# Tuning a Minibinder Against a CheY-like Receiver Protein

The starting design is a 91-residue helical minibinder that rests its first and fourth helices against a putative bacterial response regulator with CheY-like receiver and AAA-type ATPase domains. The target sequence may cover just one domain. All structures and binding effects here come from computation, not from measurement.

Target sequence: MIKLLLVEDDPQVRSMLSETLRQEGYEVVEAANGREAIAAYKASPADLVITDIIMPEQDGVETIHSLRRDFPQAKIIAISGGSANVRGEYLLGTADALGAMKTFKKPVDINLLLKTIADLLGAKT

Starting binder sequence: SDEERREFLKYLDVIEKTAKLVVPEYFPDPAPVFDSFRRKIENGEPDAEDELEEVRRLKRKYPDETKLVKILSSLIELIESYIKVMREAAQ

Co-folded model of the target and the binder:
């Protein structure tokens, strides 16, 4: 079973995404912050990490950086915030430079996310 | 609005932190632009064309530094969006 590590500080968003991913057949490990995410990845490396880049005190930036530094094999999808007037797309190049393989803006297109996960891992569930 | 400016500041801070972590050897060059643009966002100043031109100049200065170019491109897009949002709010 493919294991995903989902890093999201908003518990409602985290629960909604986790439920969706589990319904698609993924094992999901949840983390509310970067410290939990790094500890969980170290204890049992996930096949893919999905993390919000906009978390308090730039925790998402540090999480991606630390995972890429300490676990160069880590595969990472970044999720970037957005609003009607400030598009999350502005962080796509930044997330890429930080080491994310793909970046999504919020609100996350679930169908595109699921397709991207399958493409990166070579499987569809 | 204050909310819009807070959002621009959040994105600017993410871009700046990434530059400091990923390309620390090049970061001193764009630091004045980050500082100047932050000040303009905080003050609600609509004209950031000087900052935009400086980031474009920096991108041209280091055309082969792939990670730096990606980060500077994000900053260019953020500044362009800020200018557009502030112009529309003034109408």
């Amino acid at each position: 079973m493919i294991k995903l590590l989902l890093v999201e500080d908003d518990p409602q968003v985290r629960s909604m995404l986790s439920e969706t991913l589990r319904q698609e057949g993924y094992e999901v490990v949840e983390a509310a912050n970067g410290r939990e995410a790094i500890a969980a990845y170290k204890a049992s490396p996930a096949d893919l990490v999905i993390t919000d880049i906009i978390m308090p005190e730039q925790d998402g930036v540090e999480t991606i950086h630390s995972l890429r530094r300490d676990f160069p094999q880590a595969k990472i999808i970044a999720i970037s915030g957005g609003s009607a007037n400030v598009r999350g797309e502005y962080l796509l190049g930044t997330a890429d430079a930080l080491g994310a393989m793909k970046t999504f803006k919020k609100p996350v297109d679930i169908n595109l996310l699921l397709k991207t996960i399958a493409d990166l891992l070579g499987a569809k569930t | 609005s204050d909310e819009e400016r807070r959002e621009f500041l959040k994105y600017l801070d993410v871009i700046e932190k990434t530059a400091k972590l990923v390309v620390p050897e090049y970061f001193p060059d764009p630091a004045p632009v980050f500082d100047s643009f932050r000040r303009k966002i905080e003050n609600g100043e609509p004209d950031a064309e000087d900052e935009l031109e400086e980031v474009r100049r920096l991108k041209r200065k280091y055309p082969d530094e792939t990670k730096l170019v990606k980060i500077l491109s994000s900053l260019i897009e953020l500044i362009e969006s800020y200018i557009k949002v502030m112009r529309e709010a003034a109408q």

On binder helix 1, Glu4, Glu7, Phe8 and Tyr11 meet the target loop running from Gly81 to Arg87. Further along, binder Val14, Ile15, Thr18 and Val22 cover a largely nonpolar target surface that includes Ile53, Ile54, Val61, Leu91 and Leu98. Binder helix 4 lies beside the target helix carrying Tyr90, Thr94, Asp96 and Ala97.

Each trial alters the best design so far, called the incumbent, and is judged against it. Substitutions are always in the binder.

## The nonpolar patch and the Tyr90 flank

Trial 1. Where Val14→Asn is made, the binder's predicted affinity slips. Valine nestles among target Ile53, Ile54, Val61 and Leu91, whereas asparagine keeps only Ile54 and Leu91. Binder Ile15 gains contact with target Thr94, but binder Ser74 loses a hydrogen bond to that residue. An amide is probably a poor fit among hydrocarbons that cannot replace the water it sheds.

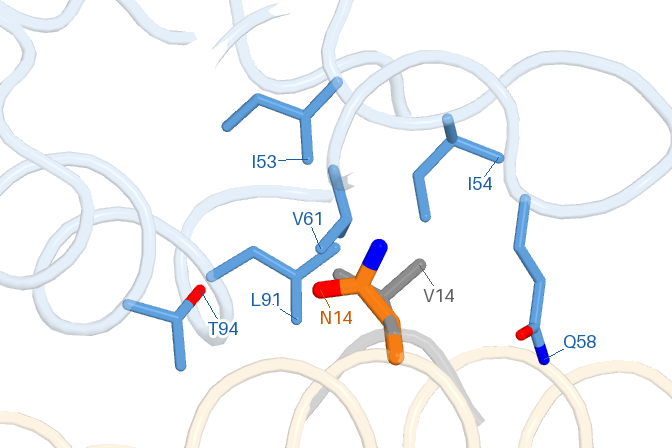
Val14→Asn near target Ile53, Ile54, Val61 and Leu91, with the old side chain gray, the new one orange and target residues blue. The close-ups each come from a single predicted structure, whose polar contacts are dashed; the discussion ignores those that don't recur across predictions.

Trial 2. For the Glu77→Asp variant, predicted binding persists essentially unchanged. Glutamate only grazes target Glu89 and Tyr90. The shorter aspartate settles against Tyr90, while binder Tyr11 and Leu78 lose touch with that ring. The gain and losses may offset each other, and the starting design remains the incumbent.

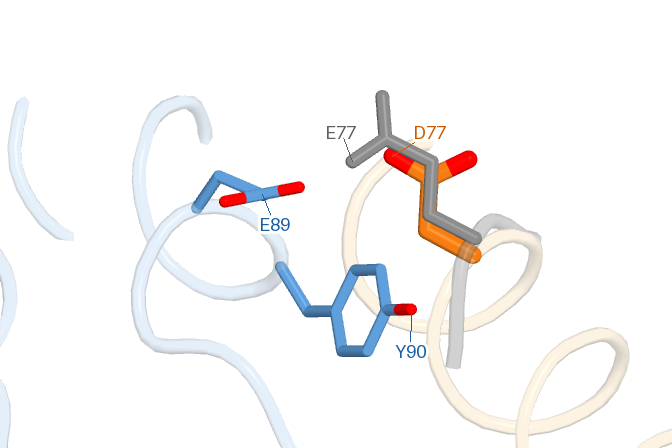
Glu77→Asp beside target Glu89 and Tyr90.

Trial 3. The binder bearing Val14→Gln underperforms the incumbent in the predictions. Of valine's partners, glutamine retains only target Val61, and binder Tyr11 also loses target Gly88. Amides of both lengths fare worse, suggesting that this site prefers a compact nonpolar group. Val14 stays.

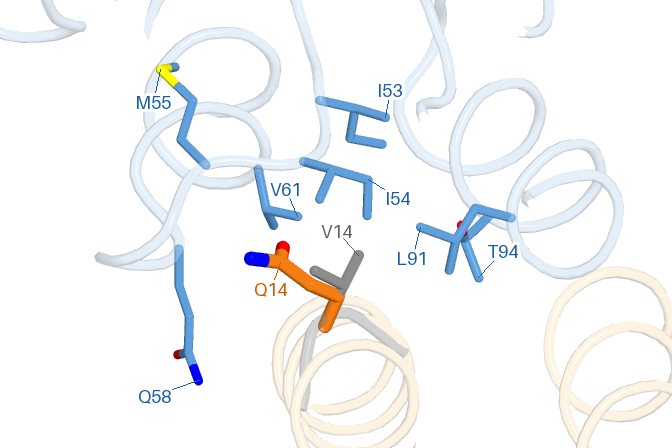
Val14→Gln among target Ile53, Ile54, Val61 and Leu91.

## Around the target's Gly81–Arg87 loop

Trial 4. The modelled interaction between the target and the Tyr11→Phe variant benefits. Tyrosine sits among target Ile54, Gly81, Val86, Arg87, Gly88, Tyr90 and Leu91, and hydrogen-bonds to the backbone of Gly81 and Gly82. Phenylalanine gives up those bonds but keeps all the packing and extends it to Gly82. Binder Ser81 and Val85 also engage target Asn85, although binder Leu78 leaves target Tyr90.

A buried hydroxyl helps only if its hydrogen bonds repay the cost of leaving water, and this one may not. Phe11 is carried forward.

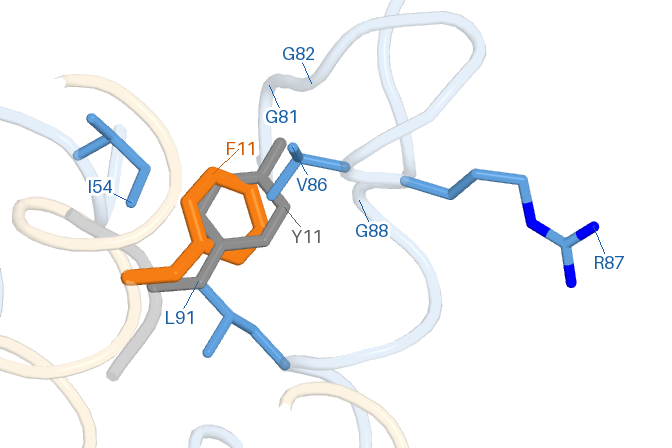
Tyr11→Phe amid target Ile54, Gly81, Gly82, Val86 and Leu91.

Trial 5. Ser81→Gly is predicted to be affinity-enhancing. The binder's serine touches target Tyr90 and hydrogen-bonds to it and to the backbone of target Asn85. Glycine merely brushes Tyr90, but binder Leu78 regains its contact with the ring. Removing the side chain may let nonpolar surfaces meet more comfortably, though the contacts do not settle this. The incumbent now carries Phe11 and Gly81.

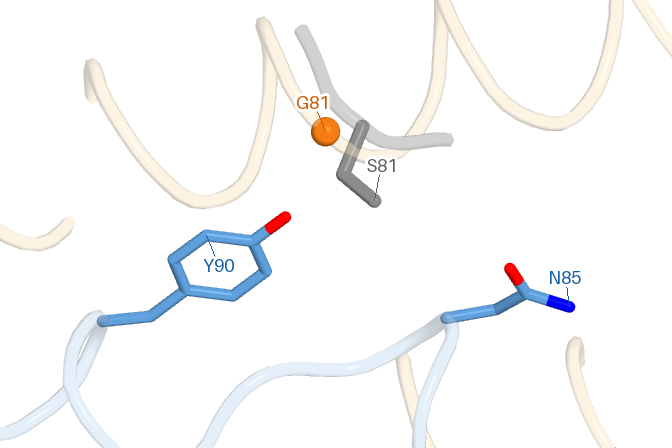
Binder Ser81→Gly near target Asn85 and Tyr90.

## Along the rim and the target's Tyr90–Ala97 stretch

Trial 6. Consider Glu77→Asp on this new incumbent, where it tends to leave predicted binding alone. Both acids now lie against target Tyr90, so their difference in length seems to matter little. The substitution is not adopted.

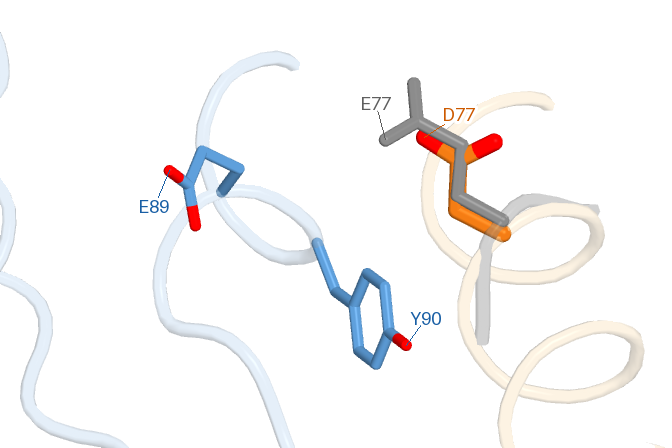
Glu77→Asp next to target Glu89 and Tyr90.

Trial 7. Where Asp13→Gly is made, predicted affinity is preserved. Aspartate has no stable target partner in this incumbent, and glycine only skims target Gln58. There appears to be little to lose, and Asp13 remains.

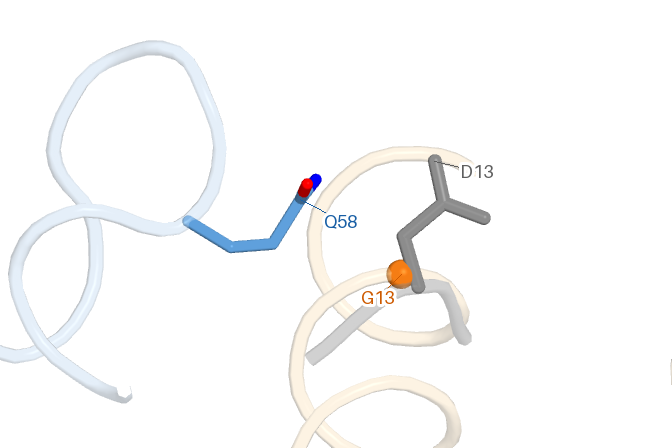
Asp13→Gly near target Gln58.

Trial 8. For the Lys70→Gly variant, computed binding stays about level. Lysine lies against target Gly93 and Asp96, forming a salt bridge with the latter, while glycine has only glancing contact with Gly93 and Thr94. Salt bridges exposed to water often contribute little overall, which could explain the tolerance. The incumbent stands.

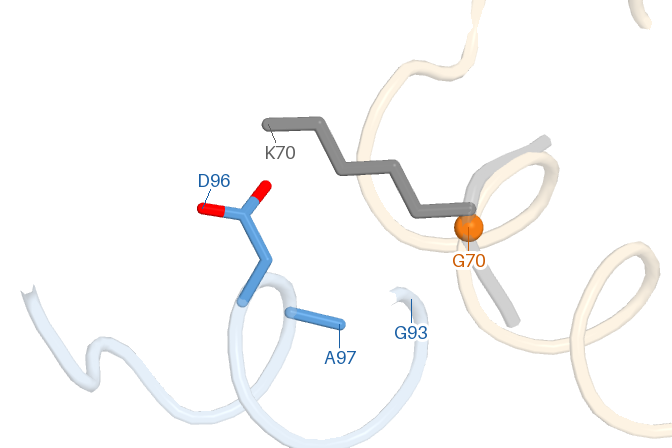
Lys70→Gly opposite target Gly93, Asp96 and Ala97.

Trial 9. The binder bearing Leu21→Asn/Leu78→Arg is predicted to fall far short of the incumbent. Asn21 keeps leucine's contact with target His65. Arg78 abandons target Tyr90 and scarcely reaches Val86 and Glu89, while binder Phe11 loses Tyr90 too. Disturbed packing around that ring is a plausible cause, but both substitutions replace a leucine with a polar residue and neither is tested alone. Both leucines stay.

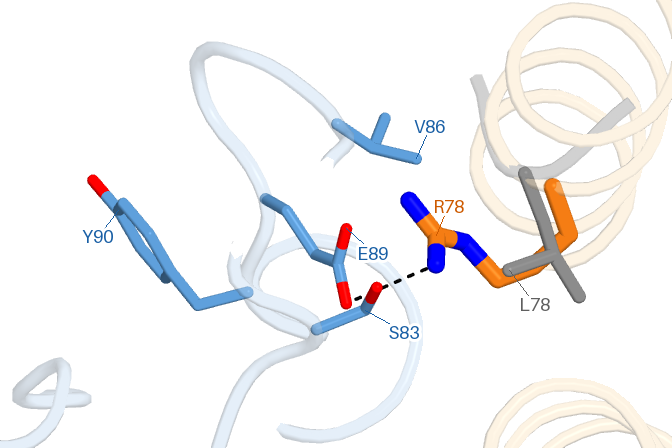
Leu78→Arg, from the paired substitution, near target Val86, Glu89 and Tyr90.

Trial 10. The predicted interaction between the target and the Lys17→Arg variant is unaffected. Both side chains touch target Val61 and form a salt bridge with Glu62, and arginine also reaches Gln58. Either long, positive side chain seems able to do the job, so Lys17 is retained.

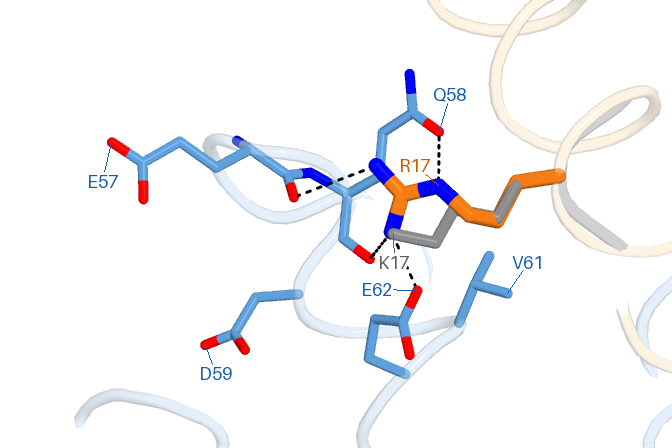
Lys17→Arg beside target Gln58, Val61 and Glu62.

Trial 11. Ser74→Val is computed to be strongly affinity-reducing. Serine hydrogen-bonds to the target backbone at Tyr90, Gly93 and Thr94, and to the Thr94 side chain. Valine can make none of these bonds and just rests against Gly93. Binder Lys70 also loses target Gly93, and binder Val85 loses target Asn85.

Unlike the hydroxyl at position 11, this one appears to earn its place, and valine's branched bulk may also crowd the target helix. Ser74 stays.

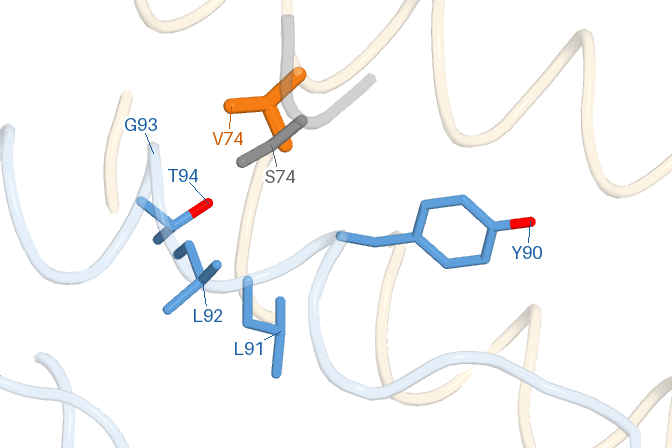
Ser74→Val against target Tyr90, Gly93 and Thr94.

Trial 12. Consider Lys70→Gly/Glu77→Asp, which leaves expected binding much as it was. The salt bridge to target Asp96 disappears, while position 77 keeps its contact with target Tyr90. Each substitution is neutral alone, and the pairing reveals nothing extra. It is not adopted.

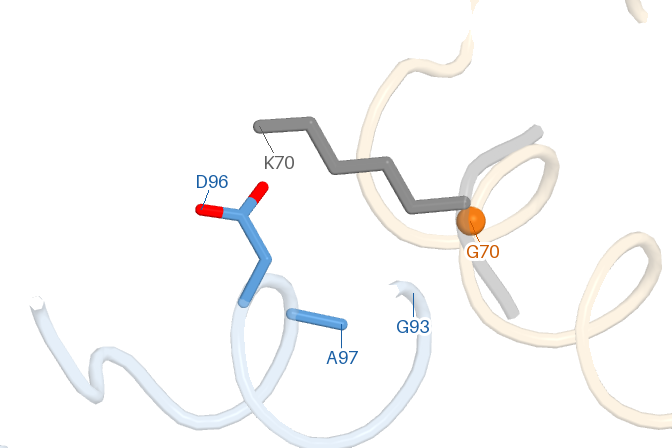
Lys70→Gly, from the paired substitution, facing target Gly93, Asp96 and Ala97.

## The helix 1 tip and the outer contacts

Trial 13. Where Glu4→Leu/Glu77→Asp is introduced, predicted affinity climbs. Glu4 both touches and hydrogen-bonds to target Asn85, and leucine keeps the contact without the bond. Position 77 stays against target Tyr90.

Because Glu77→Asp alone is neutral on the same incumbent, Leu4 is the likelier source of the gain, although it may depend on the pairing. An uncharged side chain may be easier to shelter against the loop. Both substitutions join Phe11 and Gly81 in the incumbent.

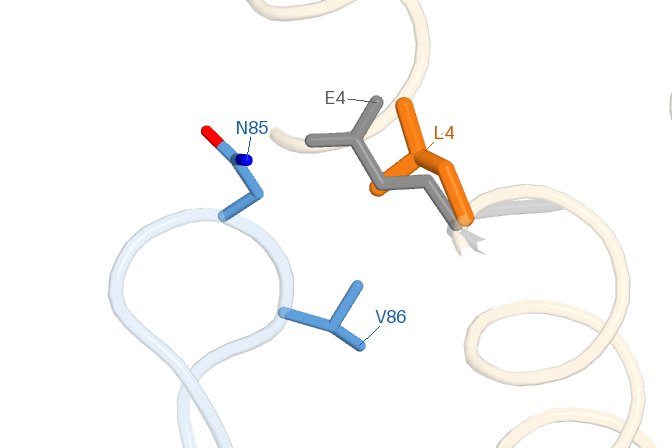
Glu4→Leu, from the paired substitution, near target Asn85 and Val86.

Trial 14. For the Asp13→Gly variant of this incumbent, predicted binding holds steady. Here aspartate does rest against target Gln58. Glycine all but loses that contact, and binder Phe11 loses target Tyr90, yet neither change registers in the outcome. Asp13 is kept.

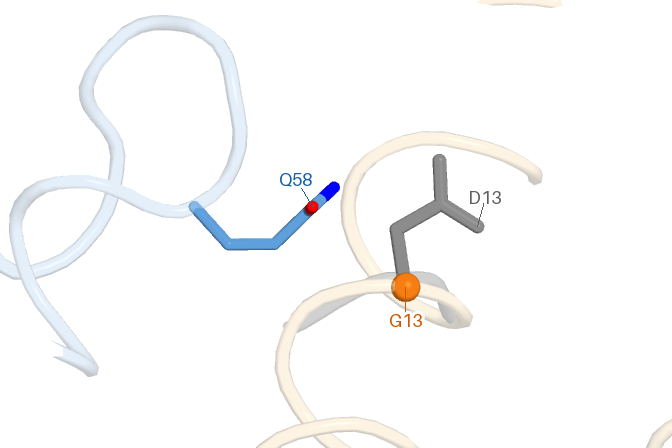
Asp13→Gly alongside target Gln58.

Trial 15. The binder bearing Lys70→Gly is predicted to perform like the incumbent. Contact with target Gly93 again fades and the Asp96 salt bridge goes, reinforcing the inference that this ion pair is dispensable. With nothing gained, Lys70 remains.

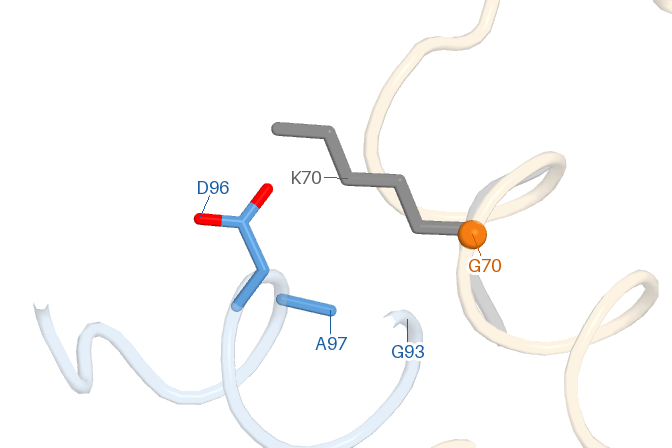
Lys70→Gly near target Gly93, Asp96 and Ala97.

Trial 16. The modelled interaction between the target and the Asp13→Gly/Lys70→Gly variant is about as favorable as before. Firm contacts with target Gln58, Gly93 and Asp96 are surrendered together. Binder Glu7 shifts from target Val86 to Ser83 and hydrogen-bonds with Asn85, while binder Phe11 loses target Arg87 and Gly88. The loop seems to accommodate more than one arrangement, and the incumbent is unchanged.

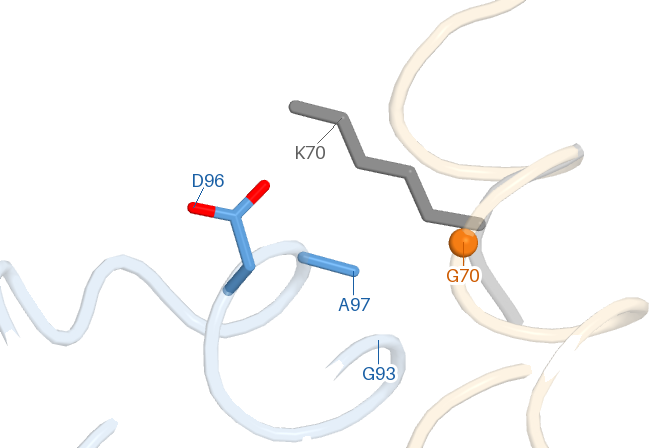
Lys70→Gly, from the double glycine variant, opposite target Gly93, Asp96 and Ala97.

## Ring contacts on the two binding helices

Trial 17. Ile71→Phe is predicted to be sharply affinity-reducing. Isoleucine fits against target Ala97, whereas phenylalanine loses that contact and only grazes Thr94. Both side chains are hydrophobic, so shape is the likely problem: a broad, rigid ring may not fit the space beside the target helix. Ile71 stays.

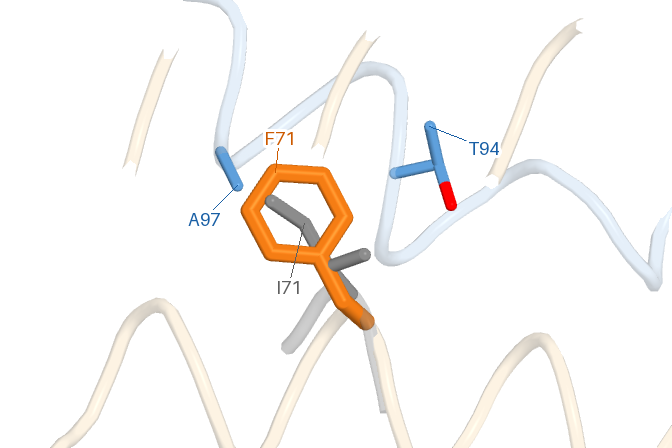
Ile71→Phe beside target Thr94 and Ala97.

Trial 18. Consider Asp77→Phe, which has little effect on predicted binding. The ring lies against target Tyr90 as aspartate does and finds no new partner. Glutamate, aspartate and phenylalanine all serve about equally, suggesting a permissive edge position. Asp77 is retained.

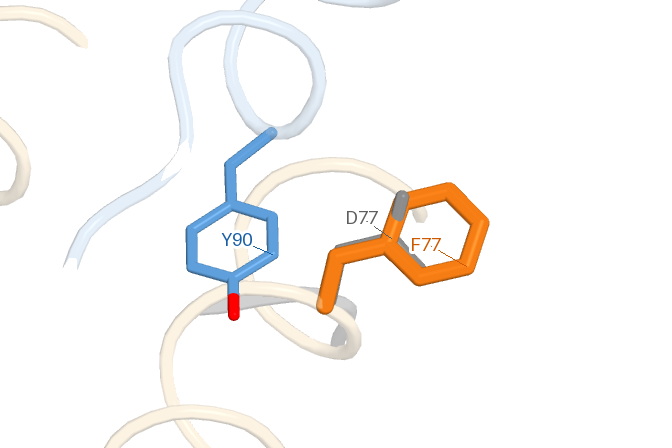
Asp77→Phe next to target Tyr90.

Trial 19. Where Glu7→Tyr is made, predicted affinity drops. Glutamate hydrogen-bonds to target Ser83 and touches Val86. Tyrosine spreads over Gly82, Ser83 and Val86 but lacks the hydrogen bond. Binder Phe11 gains target Gly82, while binder Asp13 and Lys17 both lose target Gln58. The lost bond or a small shift of helix 1 may outweigh the added packing, and Glu7 stays.

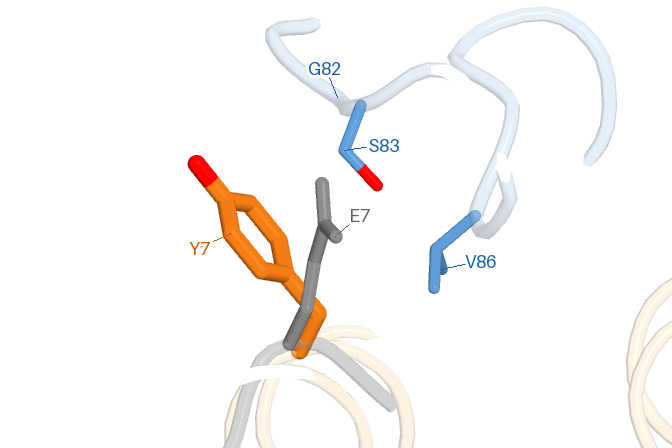
Glu7→Tyr against target Gly82, Ser83 and Val86.

## The assembled interface

The best design overall is the one from trial 13, carrying Glu4→Leu/Tyr11→Phe/Glu77→Asp/Ser81→Gly. Its predicted binding is far better than that of the starting design, and its interface is modelled with confidence.

Final binder sequence: SDELRREFLKFLDVIEKTAKLVVPEYFPDPAPVFDSFRRKIENGEPDAEDELEEVRRLKRKYPDETKLVKILSSLIDLIEGYIKVMREAAQ

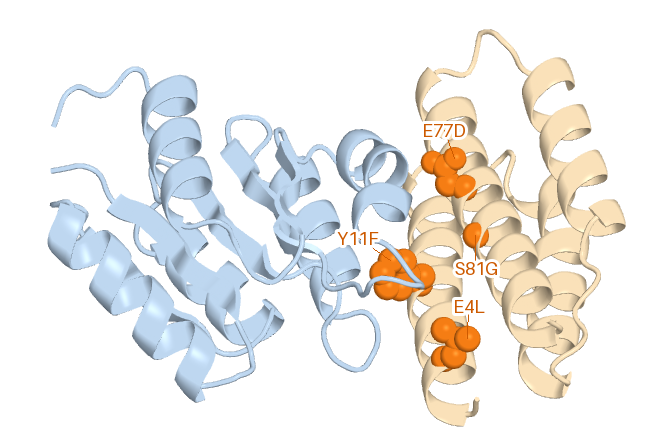
The whole final complex, with the target pale blue, the binder pale orange and side chains that differ from the start as orange spheres.

## What this target wants from a binder

On binder helix 1, the predictions favor a nonpolar core. Position 11 does better with phenylalanine than tyrosine between the target loop and Leu91, and position 14 prefers valine to either amide beside target Ile53, Val61 and Leu91. Along the loop, they favor Glu7 over tyrosine near target Ser83, and probably Leu4 against target Asn85.

On helix 4, the predictions favor a small hydrogen-bonding serine at 74 against target Tyr90 and Thr94, an aliphatic isoleucine at 71 against target Ala97, and glycine over serine at 81. Binder Leu21 and Leu78 are best kept, though the evidence covers them only as a pair. Positions 13, 17, 70 and 77 tolerate the substitutions tried, with no predicted gain from changing any of them alone.

The choices to avoid, by these predictions, are amides at 14, valine at 74, the tested aromatic rings at 7 and 71, and asparagine at 21 together with arginine at 78.